Minibinder variants against the ferric uptake regulation protein

Target, ferric uptake regulation protein: MSLPAVEVSQTPESKFREYLASRKTPQRFTDQKRVLVEHIFAQHEHFDAEQLIENLKAAKKRVSRATVYRTLSSLVDAGLLRRIELGSRTVFDHDYGYPAHDHLVCEQCGSMTEFQSEELEALLEKVSAQNQFRAESHTLVVRGVCSACNAARAARHRPVM

Starting binder: QLPDDELGRRVVAFLEANLGPPDFPGLDPDEAAMHRDAQAWARGRATRAQRRRLARLLERLMAEYDDLDPEERAILQSAIARNRQ

Co-folded model of the target and the binder:
């Protein structure tokens, strides 16, 4: 299920430039970083680093593997991407231009379902206020088994004789 | 000063974090060689040719970064120096 787009006050490029400039040793916003930021934030889809590298190659963008991995790490550190561990895979996503959302992750097939809950947001706000904590973001990943994989498990345990 | 095997393990970890998994079939030949040479060096099994290639490739890789922290830089510089000997 896709979420409706929302208006944003600052672009990811602008936020990333601020992050890079704020480092103890300021970092340059290179053309390769610009290409990555444009590609990543033009779409809502989850991706892993290898998929991104392949997509950039198919789009004939010259971005080294080293730059991809380093920039993804920097974007996570800047709070612009979320890193989600799926067993042996690492997947990235963001919610730029969309309402904040969380994920259900199937440990068996790797499927991801996006969800948004006003009740969860209210709980997090309440907990933050109770602790005099200013929450800037959250990441919630619920790990389990999707309906399709549950059906497959039930079929495997059903007597056939 | 770290022993060769410890320094090599740190180089292997750096390469995995910065180039991705060592056995990914999409690695170019130099990236694949860098992984192999670093792993061999960390295990005390690198040939002289592998060590020379590792040093050359690590030097080129370092040039791609503008954000290495001092510990990362020291690890890579030490690895380069030891593999050129």

All structures and effects on binding described here were computed, not measured.

The first variant, G20V/D66W, was a poorer predicted binder than the starting design, which remained the template. Both mutations lay in binder loops. G20 had only grazed target Y69, whereas D66 had formed salt bridges with target R28 and K33 and a hydrogen bond to the R28 backbone. The variant could not be placed reliably on the target. Losing the acid and crowding the glycine site were both plausible causes.

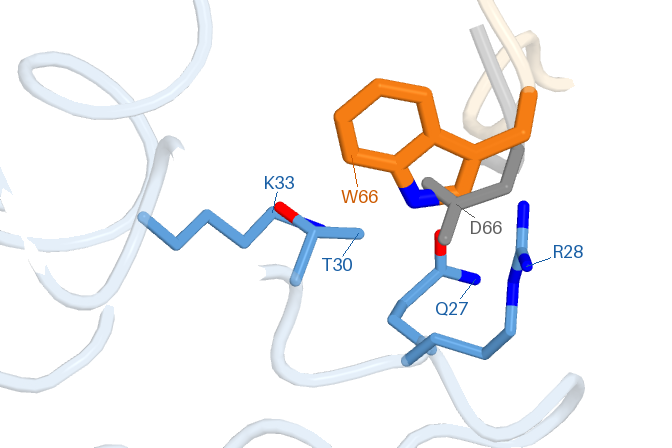
D66W overlaid on the template's pose near target R28 and K33, with the old side chain gray, the new one orange and target residues blue. In every panel, a dashed line is a polar contact in that particular model; the text follows the consensus of the predictions, so the two can differ.

L2W/N18T was predicted to strengthen binding and became the template. In binder helix 1, T18 kept the asparagine's hydrogen bond to target R70 and added packing against target A66 and R70, as suits a side chain with both a hydroxyl and a methyl group. Binder Y65 took over from binder E64 in hydrogen bonding to target S64 and stopped packing against target R70. Loop position 2 had no lasting contact either way, so N18T was the likelier contributor, though it was not tested alone.

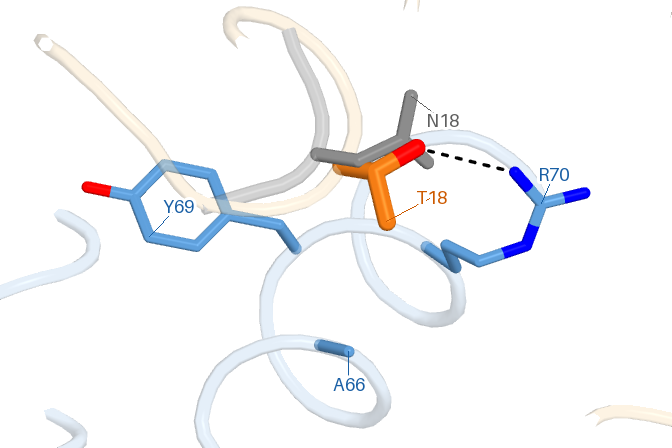
N18T beside target A66, Y69 and R70.

G20Y greatly reduced predicted binding and was dropped. The loop glycine had lain at the edge of target Y69, and with tyrosine there no dependable binding mode emerged. The loop may have lacked room for a side chain or needed glycine's backbone flexibility.

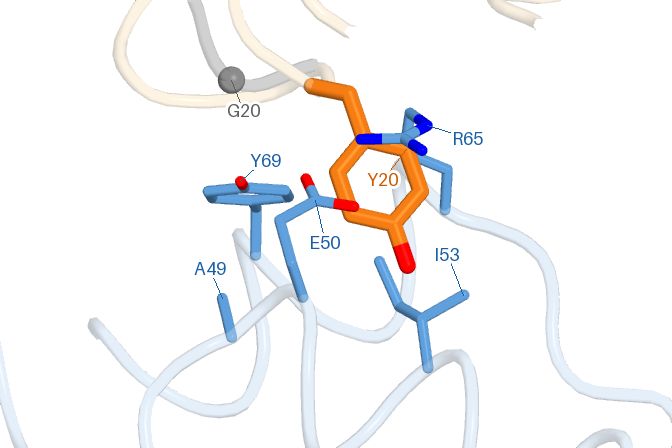
G20Y overlaid on the template's pose near target E50, R65 and Y69.

F24A gave a much better predicted binder and was carried forward. The loop phenylalanine had rested against target E50, while alanine only brushed target E50 and R65. No new contact accounted for the gain. Removing a bulky nonpolar ring from beside charged residues may have let the loop settle more comfortably.

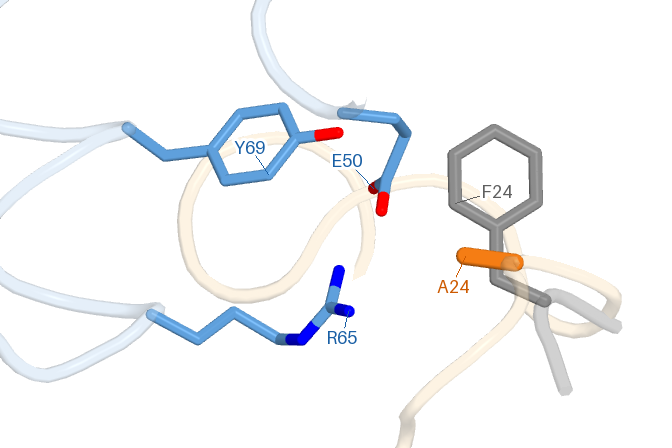
F24A beside target E50, R65 and Y69.

G26W was predicted to weaken binding sharply and was not kept. G26, in the same binder loop, had been in marginal contact with target R65, and the tryptophan variant had no convincing placement. A large ring probably could not fit where the backbone ran so near the arginine.

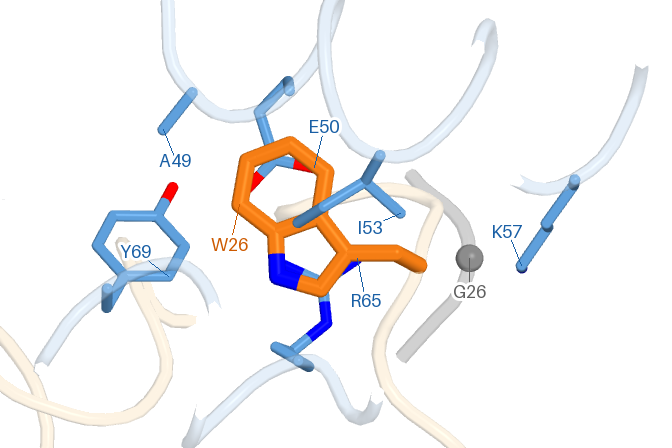
G26W overlaid on the template's pose near target E50, I53 and R65.

With P21E/E72M, predicted binding was greatly reduced, and the template stood. Binder loop residue P21 had lightly touched target E50 and Y69, and E72 in helix 4 had formed a salt bridge with target R70. The new complex was too uncertain to interpret, but methionine could not keep that bridge, and E21 may have been repelled by target E50.

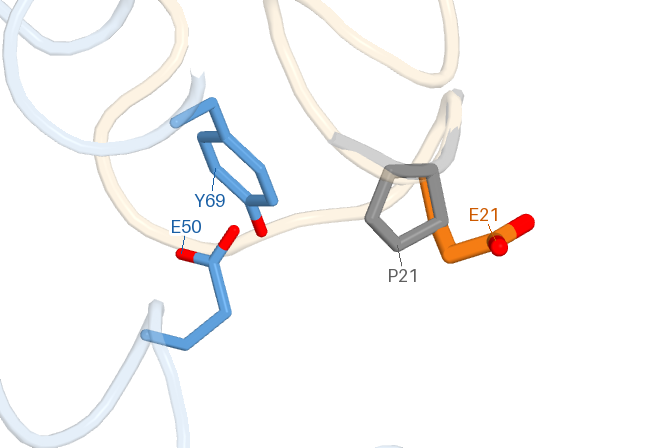
P21E overlaid on the template's pose near target E50 and Y69.

P21W was a poorer predicted binder and was set aside. Tryptophan traded the proline's faint contacts with target E50 and Y69 for an equally faint one with target S88. The loop presumably lost proline's rigidity without gaining useful packing.

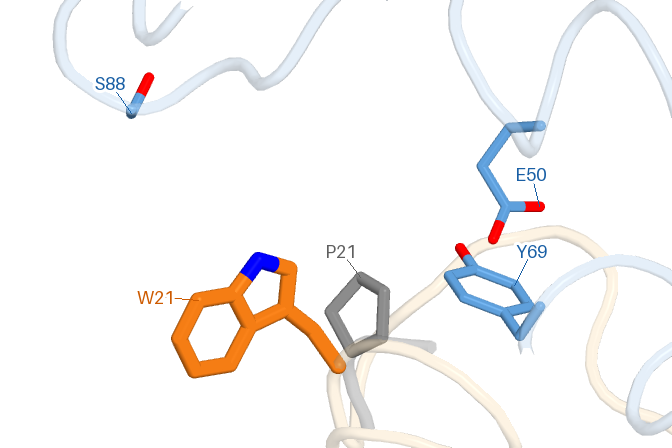
P21W with target E50, Y69 and S88.

E72Y was predicted to diminish binding, so E72 stayed. Its salt bridge to target R70 gave way to a tyrosine with no stable target contact, and binder T18 also lost its hydrogen bond to that arginine. This suggested that the glutamate both balanced the arginine's charge and held it in place for other partners.

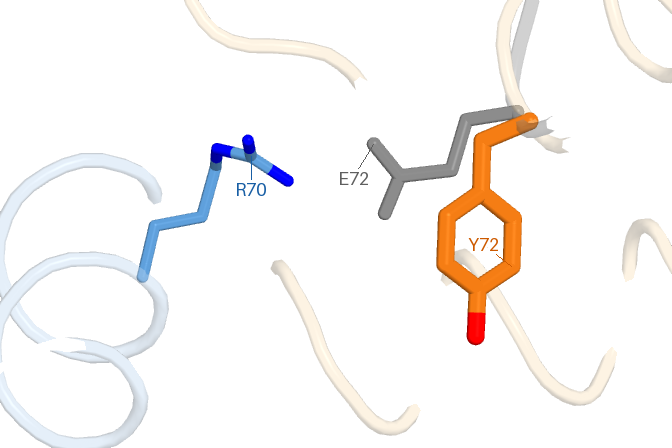
E72Y with target R70.

T18W reduced predicted binding and was discarded. Tryptophan still packed against target A66 and R70, but the hydrogen bond to R70 disappeared, as did a backbone hydrogen bond from binder D67 to target Q27. Extra bulk apparently could not replace threonine's hydroxyl.

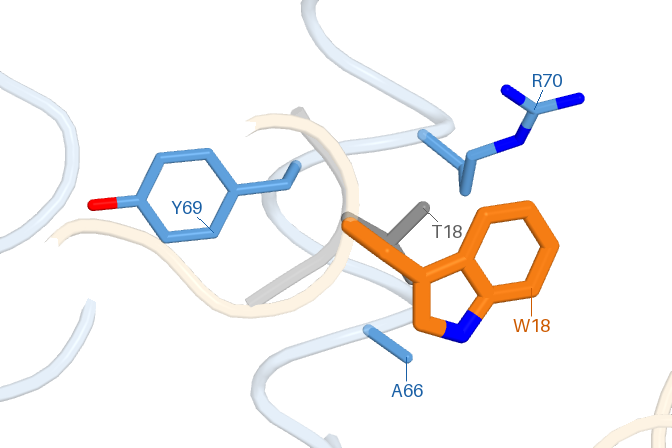
T18W beside target A66, Y69 and R70.

F14Y/G26W was a far poorer predicted binder and was not adopted. F14 in binder helix 1 had skimmed target R70, as G26 had target R65, and the variant found no reliable position on the target. G26W had been very damaging alone, so the effect of F14Y could not be read.

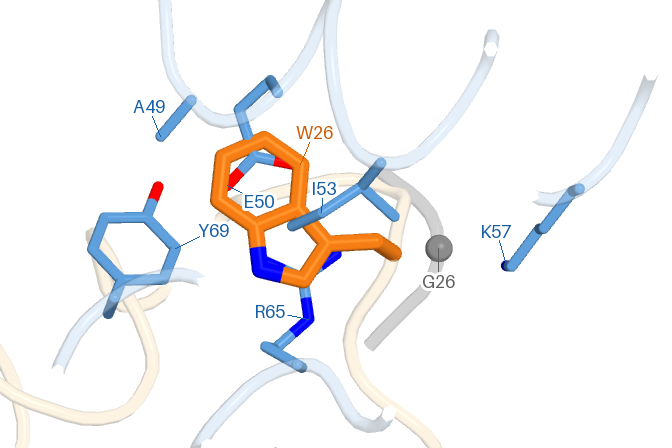
G26W overlaid on the template's pose near target E50, K57 and R65.

P21W/A24W was predicted to weaken binding severely, leaving the template as it was. Both binder residues had made glancing contact with target E50, P21 also with target Y69 and A24 with target R65. No trustworthy complex was obtained, but the result agreed with the cost of P21W alone and the advantage of alanine over phenylalanine at 24.

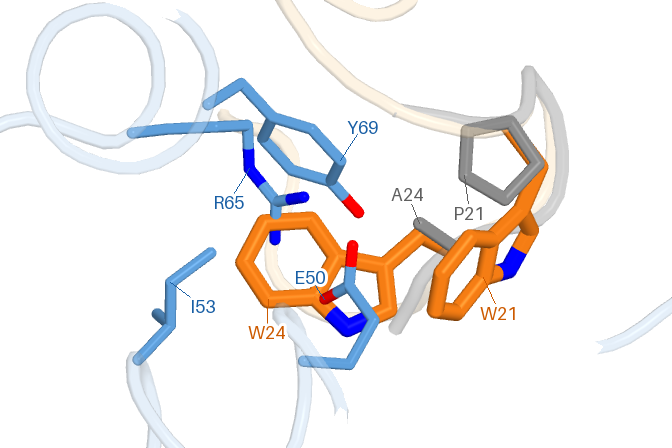
P21W/A24W overlaid on the template's pose near target E50, R65 and Y69.

V11L/E71D left predicted binding essentially unchanged and was not carried forward. These conservative mutations, in binder helices 1 and 4, had no persistent target contact before or after. Binder Y65 gained packing against target T67, to no evident benefit.

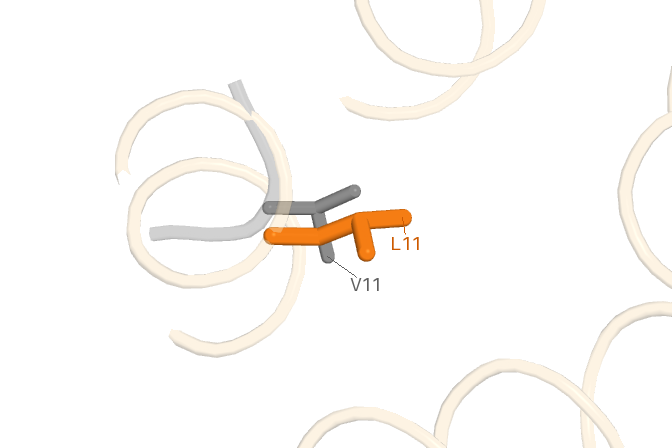
V11L, with no target residue close enough to draw.

Predicted binding was about the same with L7A/E31Q, and the template was retained. Position 7 in binder helix 1 did not engage the target in either form. In helix 2, the salt bridge from E31 to target R65 dwindled to a slight touch from glutamine, suggesting that this ion pair mattered less than the one made by binder E72.

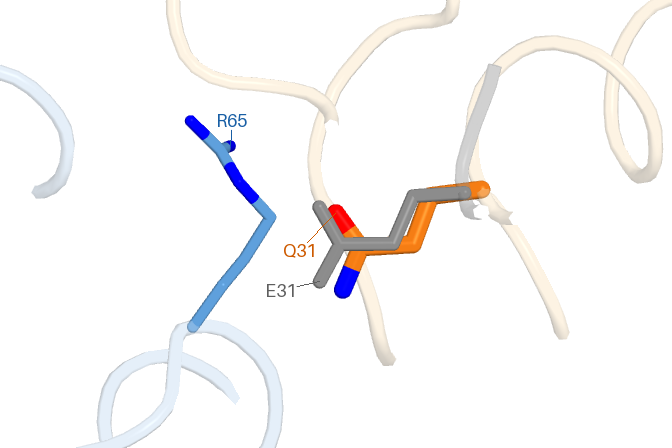
E31Q with target R65.

A24Y/D66E was predicted to diminish binding and was dropped. Both loop positions turned marginal contacts into firmer ones: Y24 packed against target E50, and E66 formed a salt bridge with target R28. These gains did not explain the outcome, although a cost from restoring a ring at 24 would fit the F24A result.

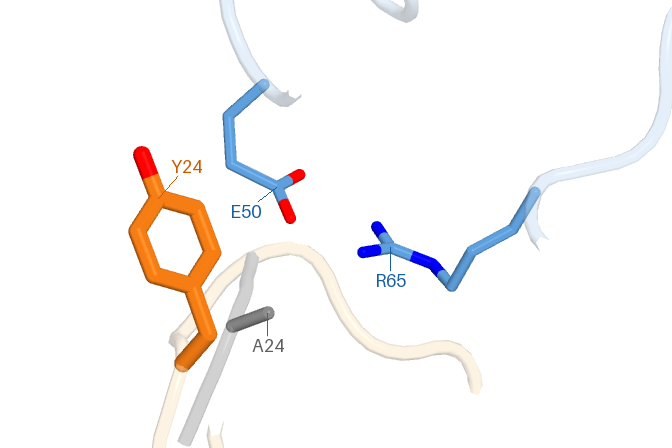
A24Y beside target E50 and R65.

T18D/G26Q gave a much poorer predicted binder and was not kept. D18 formed a salt bridge with target R70 but lacked threonine's packing against target A66 and R70, and binder D67 lost its backbone hydrogen bond to that arginine. Q26 reached loosely toward target E50, E54 and K57 as well as R65. New contacts from binder P25, E64 and D66 to target E50, S64 and K33, respectively, did not compensate. A poorer fit around the arginine, the loss of glycine, or both may have been responsible.

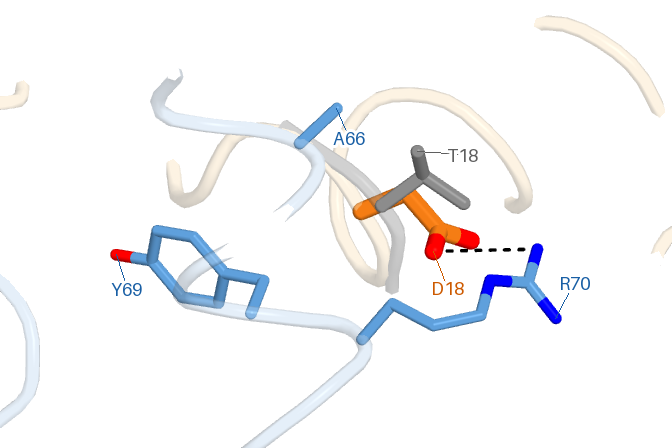
T18D beside target A66, Y69 and R70.

D66Y/E72Q strongly reduced predicted binding and was set aside. In the template, D66 had only fringed target R28, while E72 paired with target R70. The variant's placement was unreliable, but removing two acids that faced a basic surface was a likely cause.

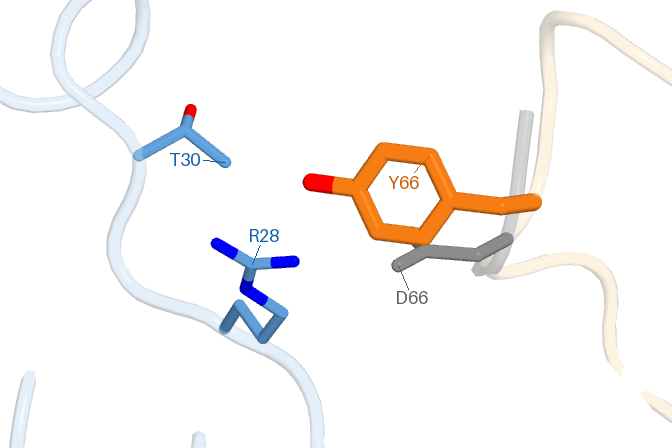
D66Y overlaid on the template's pose near target R28 and T30.

Y65I/L68M was predicted to boost binding and became the template. In the loop after binder helix 3, Y65 had hydrogen bonded to target S64 and leaned on target A66. I65 instead packed against target R70, whose side chain has a nonpolar stretch that can suit isoleucine. M68, like the leucine, scarcely met that arginine, and binder D66 regained a salt bridge with target K33. The two mutations were not tested separately.

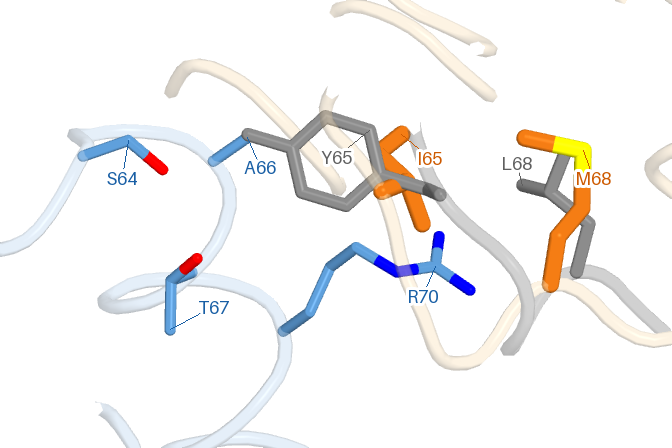
Y65I/L68M with target S64, A66, T67 and R70.

P70N made no appreciable difference to predicted binding and was not adopted. The proline in binder helix 4 had just reached target T25, and asparagine held no consistent contact, so that touch probably contributed little.

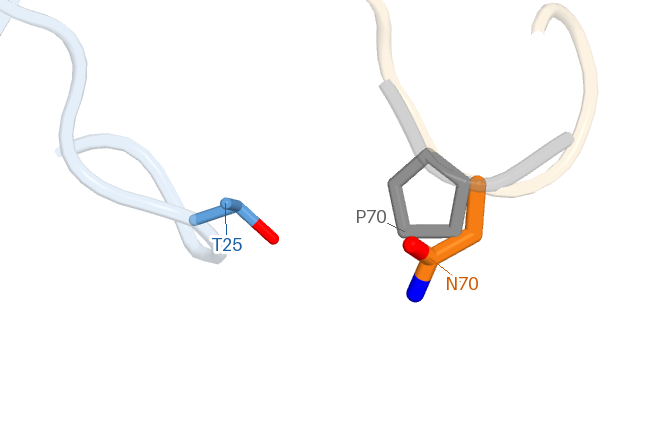
P70N with target T25.

The best design overall carried L2W/N18T/F24A/Y65I/L68M and was a far better predicted binder than the start, with a confidently modelled interface.

Final binder: QWPDDELGRRVVAFLEATLGPPDAPGLDPDEAAMHRDAQAWARGRATRAQRRRLARLLERLMAEIDDMDPEERAILQSAIARNRQ

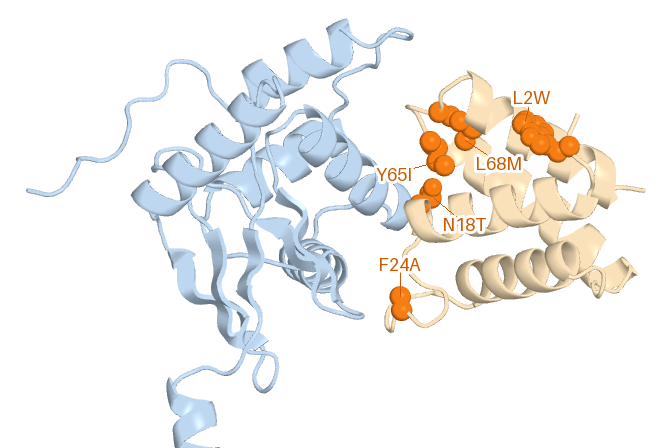
The final complex, with the target pale blue, the binder pale orange and side chains that differ from the start as orange spheres.

Overall, the predictions favored a binder built around two target arginines, R70 and R65. Target R70 was best served by acids at binder positions 67 and 72, a small residue able to both pack and hydrogen bond at 18, and isoleucine at 65, tested only alongside M68. Binder D67 also made backbone hydrogen bonds to target Q27 and R70, while an acid at binder 66 paired with target K33. Target R65 was held by backbone hydrogen bonds from binder L19 and G26, nonpolar packing from L19 and L27, and an apparently dispensable salt bridge from E31. Binder P25 lay against target E50.

In the loop after helix 1, the predictions favored compact residues: glycine at 20 and 26, proline at 21 and alanine at 24. The changes to avoid were aromatic rings at those four positions, loss of the acid at 72, and replacements for T18 that gave up either its packing or its hydrogen bond.